The target is bacterial cyclic pyranopterin monophosphate synthase.

Target sequence: MSKLTHLDETGAARMVDVGHKTPSQRSATAEGRIAMQPATLQAVRDGSGPKGDVLAAARIAGIMAAKRTGELIPLCHPLALDTVSVDFAFEDSAIRVTARAALTGKTGVEMEALTAASMALLTIYDMAKALEKGMVIEQVRLLSKTGGKSGDWHAE

Starting minibinder sequence: HEDEDEDDDEDLRYRVEKMRRFLREARELFEELVRKQKESGEPSPEQKELLRDLKKVMRMFLKQLRKDGGDPELRREVERFLRELEEFERRQ

Backbone model:
């Protein structure tokens, strides 16, 4: 419970002991996009696709995945998240997903945010693939994180 | 042109098992939501959104279960959970 996973300077995975850190507020925001043709996008937007409300399912899947990140990423420990949110924005030929995770604790939540965004995107793909197999998940990345010894970080 | 009876039974059983796991996880999310709202006294925008989407997903599952003619016990469990979600929402 007190360990973090890092790669050492040789590239080998290592567990880092965090048992002596003081709990602090920590958050992370991640994003990604799924590109699709306008007809597919419209079907997802208005809920008219064959699988129903795609975005509701994707939000729930993303939240669940964030909470299970320790089960999904072999060297991540399970965390008790305080909040997880998944939001969507429509672009001309894509849906953007933004996922946020937060807790008060000794470890950061970057992987939880990335996992939430990734699973939401995969759920959109799965539910809309009857309409378009050629959708592209792209640009999954960390946007920001706050808290912890290394401090805040923000992508440009 | 395929052996639909055997394939349909195995496919239905797999979907039912997957739905049961999802229902269990969805109930855990709801129980956490209820606990947090008792502690705070007022639902956050995120909690309202989660409740709304849980209802939407449970309605989608119920529609699928009625269409497939699947496990009646699972259908009743989804119906009960959906009523719990709706009742909780009304009390807000």
């Amino acid at each position: 419970m007190s360990k973090l996973t890092h790669l050492d300077e040789t590239g080998a995975a290592r567990m880092v002991d965090v048992g002596h850190k003081t709990p602090s507020q920590r958050s992370a925001t991640a994003e990604g996009r799924i590109a699709m043709q306008p007809a597919t996008l419209q079907a997802v937007r208005d809920g008219s696709g064959p699988k129903g409300d795609v975005l509701a399912a994707a939000r729930i899947a993303g939240i669940m995945a964030a909470k299970r990140t320790g089960e999904l990423i072999p060297l991540c420990h399970p965390l008790a998240l305080d909040t997880v949110s998944v939001d969507f924005a429509f672009e001309d030929s894509a849906i953007r997903v933004t996922a946020r995770a937060a807790l008060t604790g000794k470890t950061g939540v970057e992987m939880e945010a990335l996992t939430a965004a990734s699973m939401a995107l995969l759920t959109i793909y799965d539910m809309a693939k009857a309409l378009e197999k050629g959708m592209v998940i792209e640009q999954v990345r960390l946007l920001s994180k706050t808290g912890g010894k290394s401090g805040d970080w923000h992508a440009e | 042109h395929e052996d639909e009876d055997e394939d349909d039974d195995e496919d239905l059983r797999y979907r039912v098992e997957k739905m049961r796991r999802f229902l269990r996880e969805a109930r855990e999310l709801f129980e956490e939501l209820v606990r947090k709202q008792k502690e705070s006294g007022e639902p956050s925008p995120e909690q309202k959104e989660l409740l709304r989407d849980l209802k939407k997903v449970m309605r989608m599952f119920l529609k699928q279960l009625r269409k497939d003619g699947g496990d009646p016990e699972l259908r009743r469990e989804v119906e009960r959970f959906l009523r719990e979600l709706e009742e909780f929402e009304r009390r807000q």

All structures and binding effects described here are predicted by computation, and none is measured in the laboratory.

The predicted outcome of the binder substitutions E49Q/D53S/L54F/K56S for engagement of the target is an improvement. All four lie in helix 2. Q49 still packs against target R59, losing a salt bridge but also a like-charge approach to target D87. S53 and S56 replace salt bridges with hydrogen bonds to target R59 and D53, respectively, while F54 takes over the contact with target I60. Neutral polar groups may suit this edge because they cost less to desolvate, though no substitution is isolated. This mutant becomes the reference, the best design so far, on which subsequent mutants are built and against which they are judged.

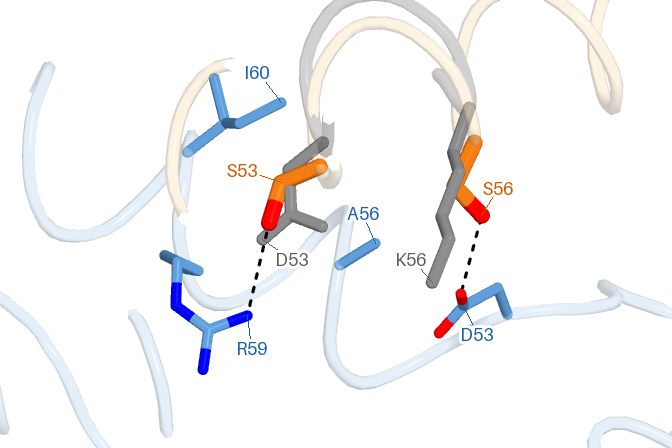
D53S and K56S beside target D53, A56, R59 and I60, with old side chains gray, new ones orange and target residues blue. Throughout, dashed lines are the polar contacts of just the one model drawn; the discussion ignores those that don't recur across predictions.

K36I/L50Q/S53Y/F54A likely disfavors complex formation strongly, and no reliable complex is predicted. In the reference, binder K36 hydrogen-bonds to the backbone of target L81 and D82, which isoleucine's side chain cannot do. L50Q and F54A reduce the nonpolar cover of target I63 and I60, and tyrosine may crowd the site of S53.

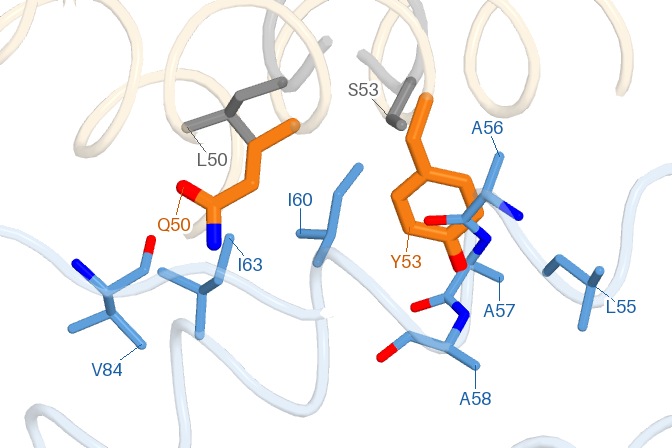
S53Y and L50Q superposed on the reference pose, near target A56, A57, I60 and I63.

It would seem that L29W/V57Y leaves predicted affinity for the target far lower, with no dependable docking arrangement. Binder L29, in helix 1, rests on target I63, M64 and K67, and V57, in helix 2, on target A56, A57 and I60. Both face the same target helix, which plausibly leaves too little room for large rings.

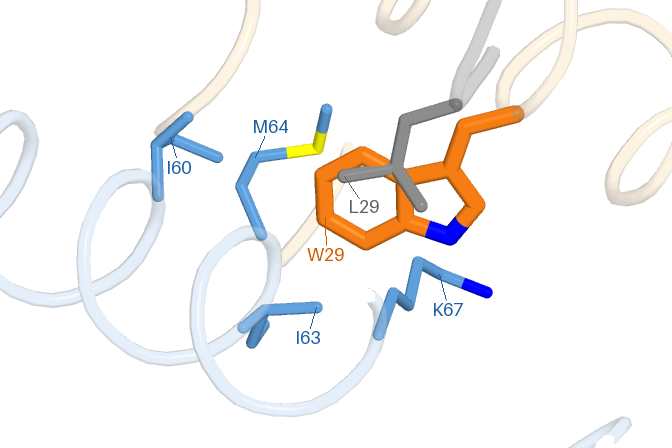
L29W with target I60, I63, M64 and K67.

With A26F/S53I, the binder is predicted to hold the target much less firmly, and its placement becomes uncertain. Binder A26 only grazes target M64, but that need not imply space for phenylalanine. Isoleucine at 53 adds bulk beside target A56 and I60 and cannot hydrogen-bond to target R59.

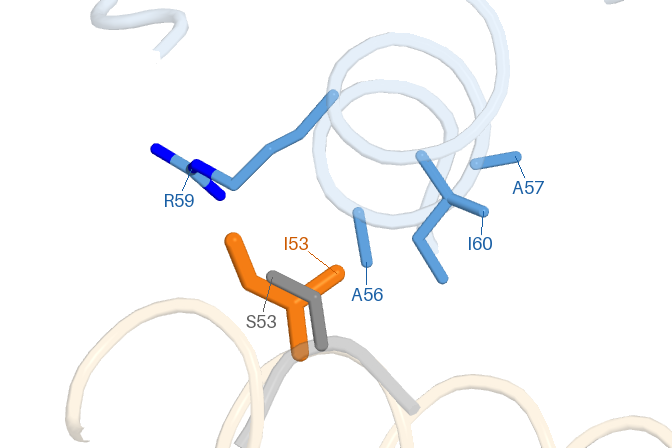
S53I superposed on the reference pose, near target A56, A57, R59 and I60.

With E25G/M60N, the computed affinity of the binder for the target rises. Glycine gives up a salt bridge to target R68 and most of the contact with M64. Asparagine no longer packs on target D53 and merely brushes loop residues K51 and G52. Meanwhile, binder F22 gains contact with target A57, so the smaller side chains may let the helices settle more favorably. Both substitutions enter the reference.

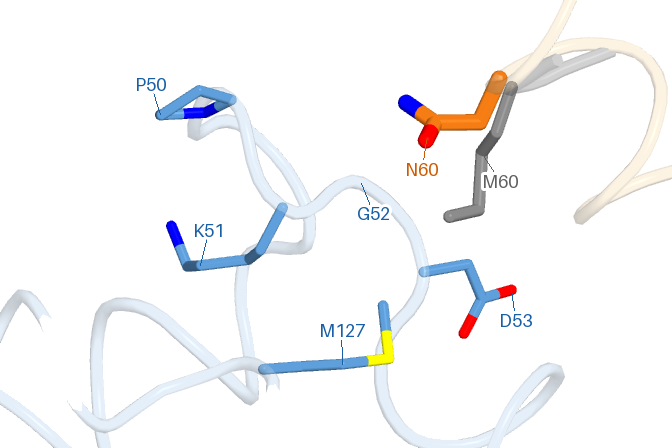
M60N beside target P50, K51, G52, D53 and M127.

The predicted outcome of S53T/N60Y for engagement of the target is a large loss, leaving no credible complex. Threonine retains the hydroxyl with which binder S53 reaches target R59, but adds a branch close to target A56 and I60. Tyrosine brings a ring toward the K51–G52 loop. Either could cause crowding.

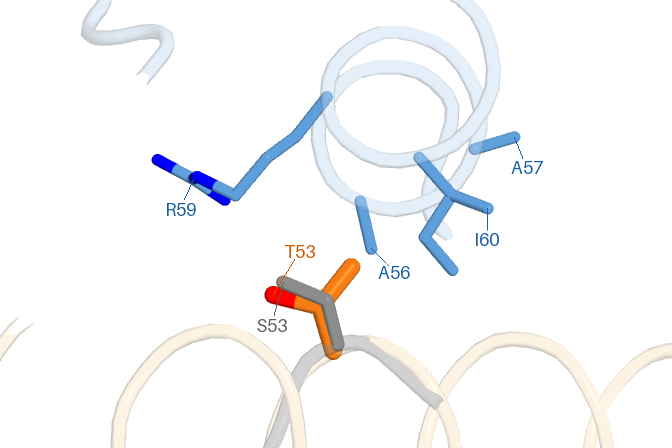
S53T superposed on the reference pose, near target A56, A57, R59 and I60.

Y14R/A26S likely favors complex formation, according to the prediction. Neither tyrosine nor arginine at binder position 14 contacts the target consistently, and S26 adds only a glancing contact with target I60 to that with M64. These small differences do not explain the gain. Both substitutions are carried into the reference.

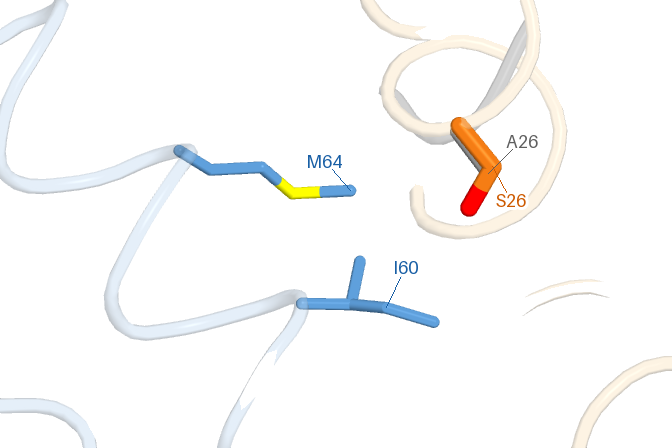
A26S with target I60 and M64.

It would seem that E46D/K55V leaves predicted affinity far lower, and the binder finds no reliable position. Binder E46 packs against S85 on a target strand, and aspartate has a shorter reach. K55 has no lasting target contact, but valine is a poorer helix former and could unsettle helix 2.

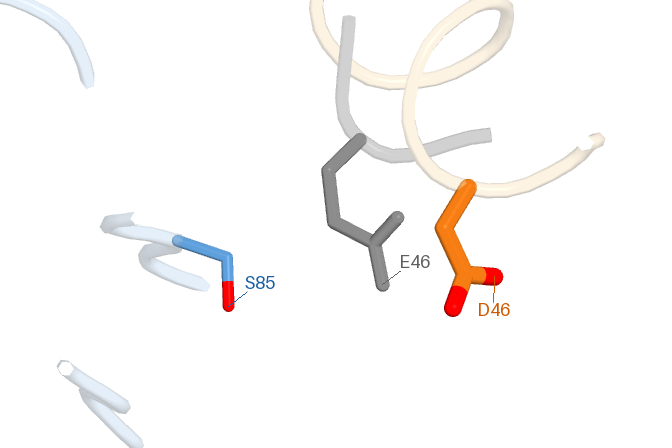
E46D superposed on the reference pose, near target S85.

With G25V/L29I/L50E/V57A, the binder is expected to hold the target much less firmly, and no convincing complex emerges. Three nonpolar contacts change together: position 29 is reshaped against target I63 and M64, position 50 places a charge by I63, and position 57 shrinks over A56, A57 and I60. Valine at 25 also adds bulk near target M64. Their separate effects cannot be resolved.

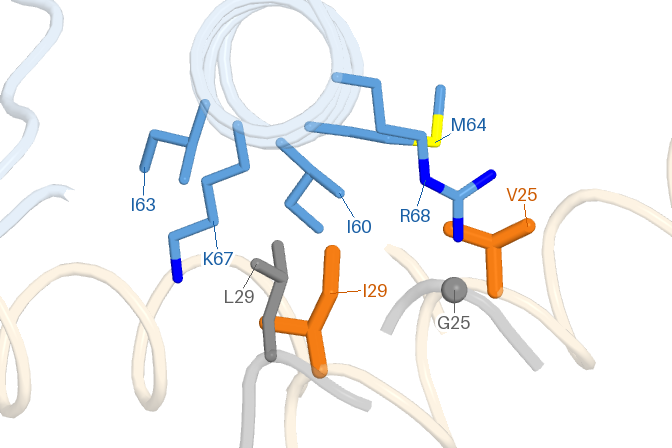
L29I and G25V with target I60, I63, M64, K67 and R68.

With E46D/E89R, the predicted affinity stays about where it was, and the reference is retained. Binder D46 preserves the packing on target S85, although it approaches the like-charged target D87. Position 89, in helix 3, makes no steady contact before or after. This tolerance of D46 points toward K55V as the cause of the earlier loss, without proving it.

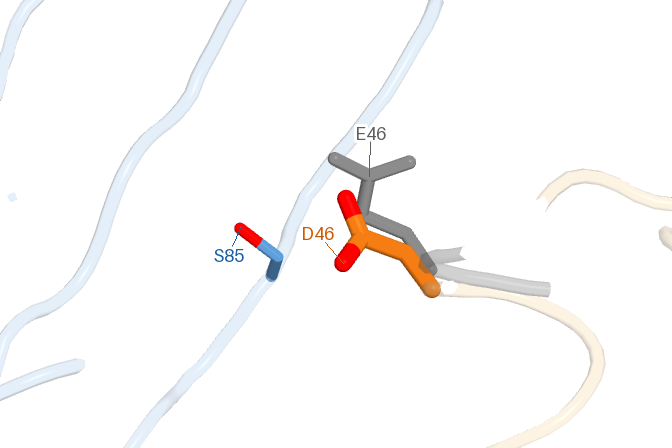
E46D beside target S85.

The computed outcome of G25A/S26A for engagement of the target is a large loss. Binder A25 now packs on target M64, A26 loses the light contact with target I60, and binder E46 parts from target S85. Because an earlier reference accommodated A26, the methyl at 25 may be shifting the binder, but the contacts alone scarcely account for so large a drop.

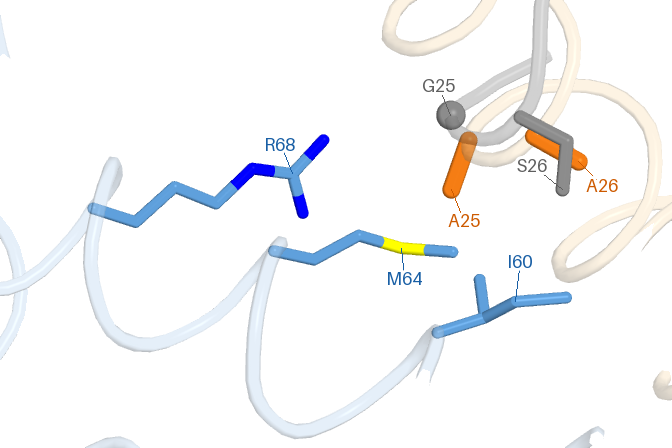
G25A and S26A with target I60, M64 and R68.

G25L/K36R/Q49E/F54D likely disfavors complex formation severely, with no trustworthy binding mode predicted. Aspartate at 54 sets a charge where phenylalanine covered target I60, a probable penalty. Leucine adds bulk near target M64, arginine alters the group that bonds to the backbone of target L81 and D82, and glutamate restores a charge that previously lay near target D87.

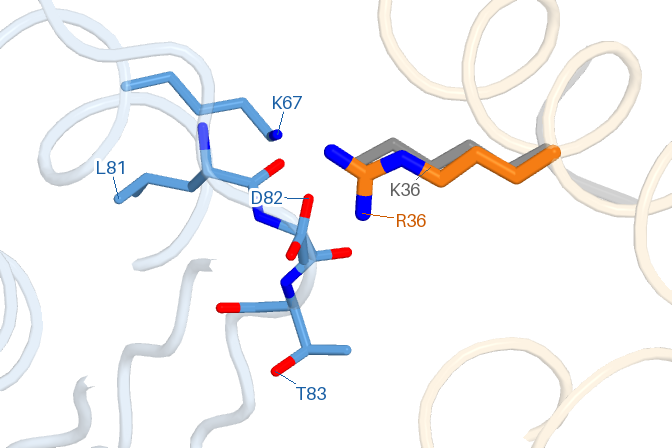
K36R superposed on the reference pose, near target K67, L81, D82 and T83.

It would seem that F22R/L29Y/E46T/N60D leaves modelled affinity much lower, with the docking unresolved. Arginine replaces the binder ring that packs on target A57 and I60, and tyrosine enlarges the side chain against target I63 and M64. Threonine shortens the reach toward target S85, while aspartate brings negative charge toward the loop carrying target D53. Any of these could contribute.

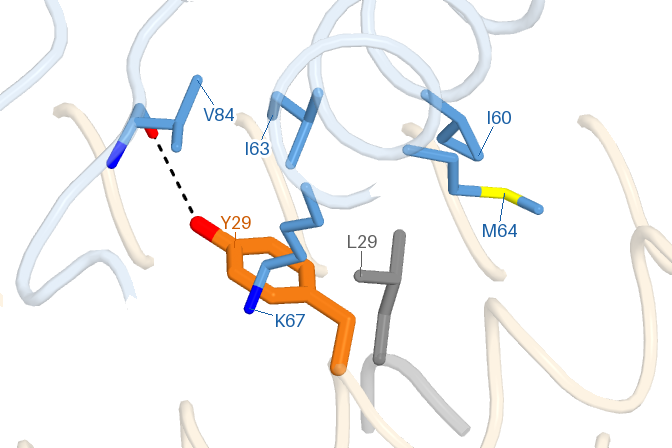
L29Y with target I60, I63, M64, K67 and V84.

With G25N/S26T/E32A/N60K, the binder is predicted to hold the target far less firmly. New contacts do form: N25 packs on target M64 and hydrogen-bonds to R68, and K60 packs on target G52, while T26 only skims target I60. However, E32A removes the salt bridge to target K67, and binder K36 loses its bond to the target L81 backbone, though it also escapes the like charge of K67. The lost polar anchors may outweigh the additions.

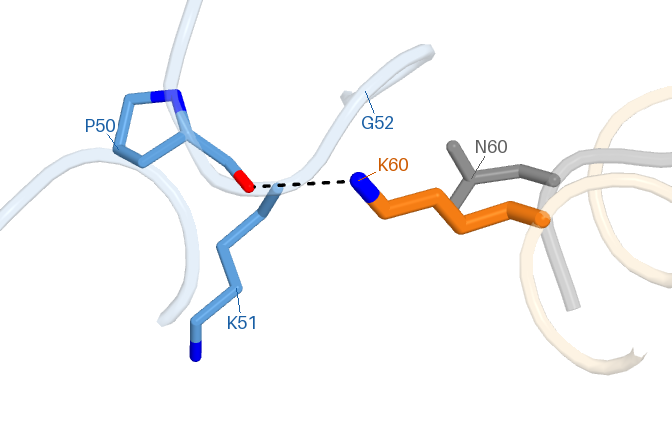
N60K beside target P50, K51 and G52.

With D9P/D68T, the expected affinity of the binder stays roughly where it was. Neither binder position, in helices 1 and 2 respectively, contacts the target persistently before or after, which fits the neutral result. The reference is unchanged.

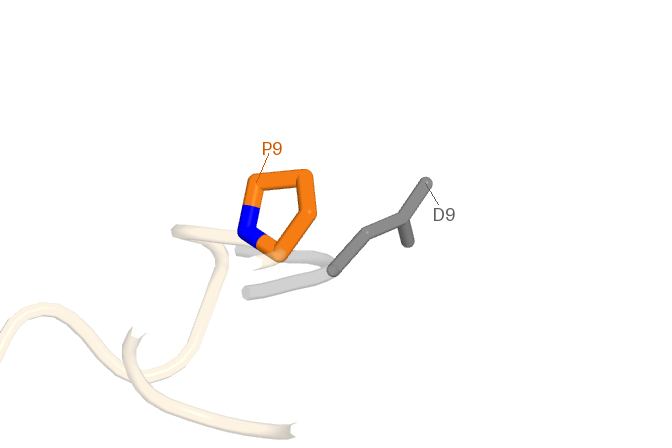
D9P, with no target residue close enough to be drawn.

The predicted outcome of F22W/L29W/Q49E/Q64M for engagement of the target is a large loss, with no well-defined complex. Tryptophans enlarge two binder side chains that already pack against target A57, I60, I63 and M64, so overfilling is plausible. Q49E again introduces charge beside target R59, and Q64M alters a residue that only grazes target P50. None is tested alone.

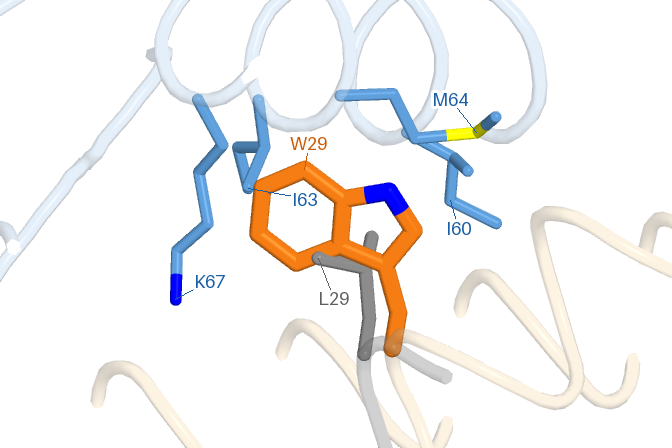
L29W with target I60, I63, M64 and K67.

The best design overall is therefore the reference carrying Y14R/E25G/A26S/E49Q/D53S/L54F/K56S/M60N. It is predicted to bind far better than the starting design, through a confidently modelled interface.

Final sequence: HEDEDEDDDEDLRRRVEKMRRFLRGSRELFEELVRKQKESGEPSPEQKQLLRSFKSVMRNFLKQLRKDGGDPELRREVERFLRELEEFERRQ

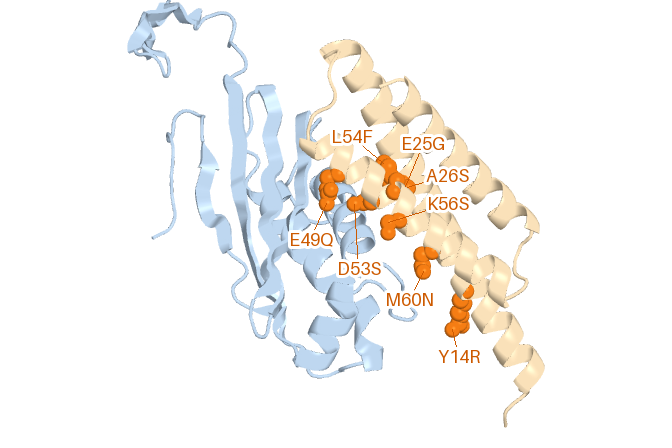
The final complex, with the target pale blue, the binder pale orange and side chains that differ from the start as orange spheres.

For this target, the predictions favor nonpolar cover of the helix bearing A56, A57, I60, I63 and M64, supplied by binder phenylalanines at 22 and 54, leucines at 29 and 50, and valine at 57. Around this core they favor serines at 53 and 56 bonding to target R59 and D53, and a neutral Q49 against R59. Binder E32 pairs with target K67, K36 bonds to the backbone of target L81 and D82, and either acidic residue at 46 can rest on target S85. Small side chains are preferred at 25 and 26, with glycine and serine in the best design, as is asparagine at 60.

The predictions argue against large rings at 26, 29 or 57, anything bulkier than serine at 53, refilling position 25, and charges on the nonpolar core. Since every mutant combines substitutions, these preferences are inferences from groups of changes, and an added contact does not by itself signal better predicted binding.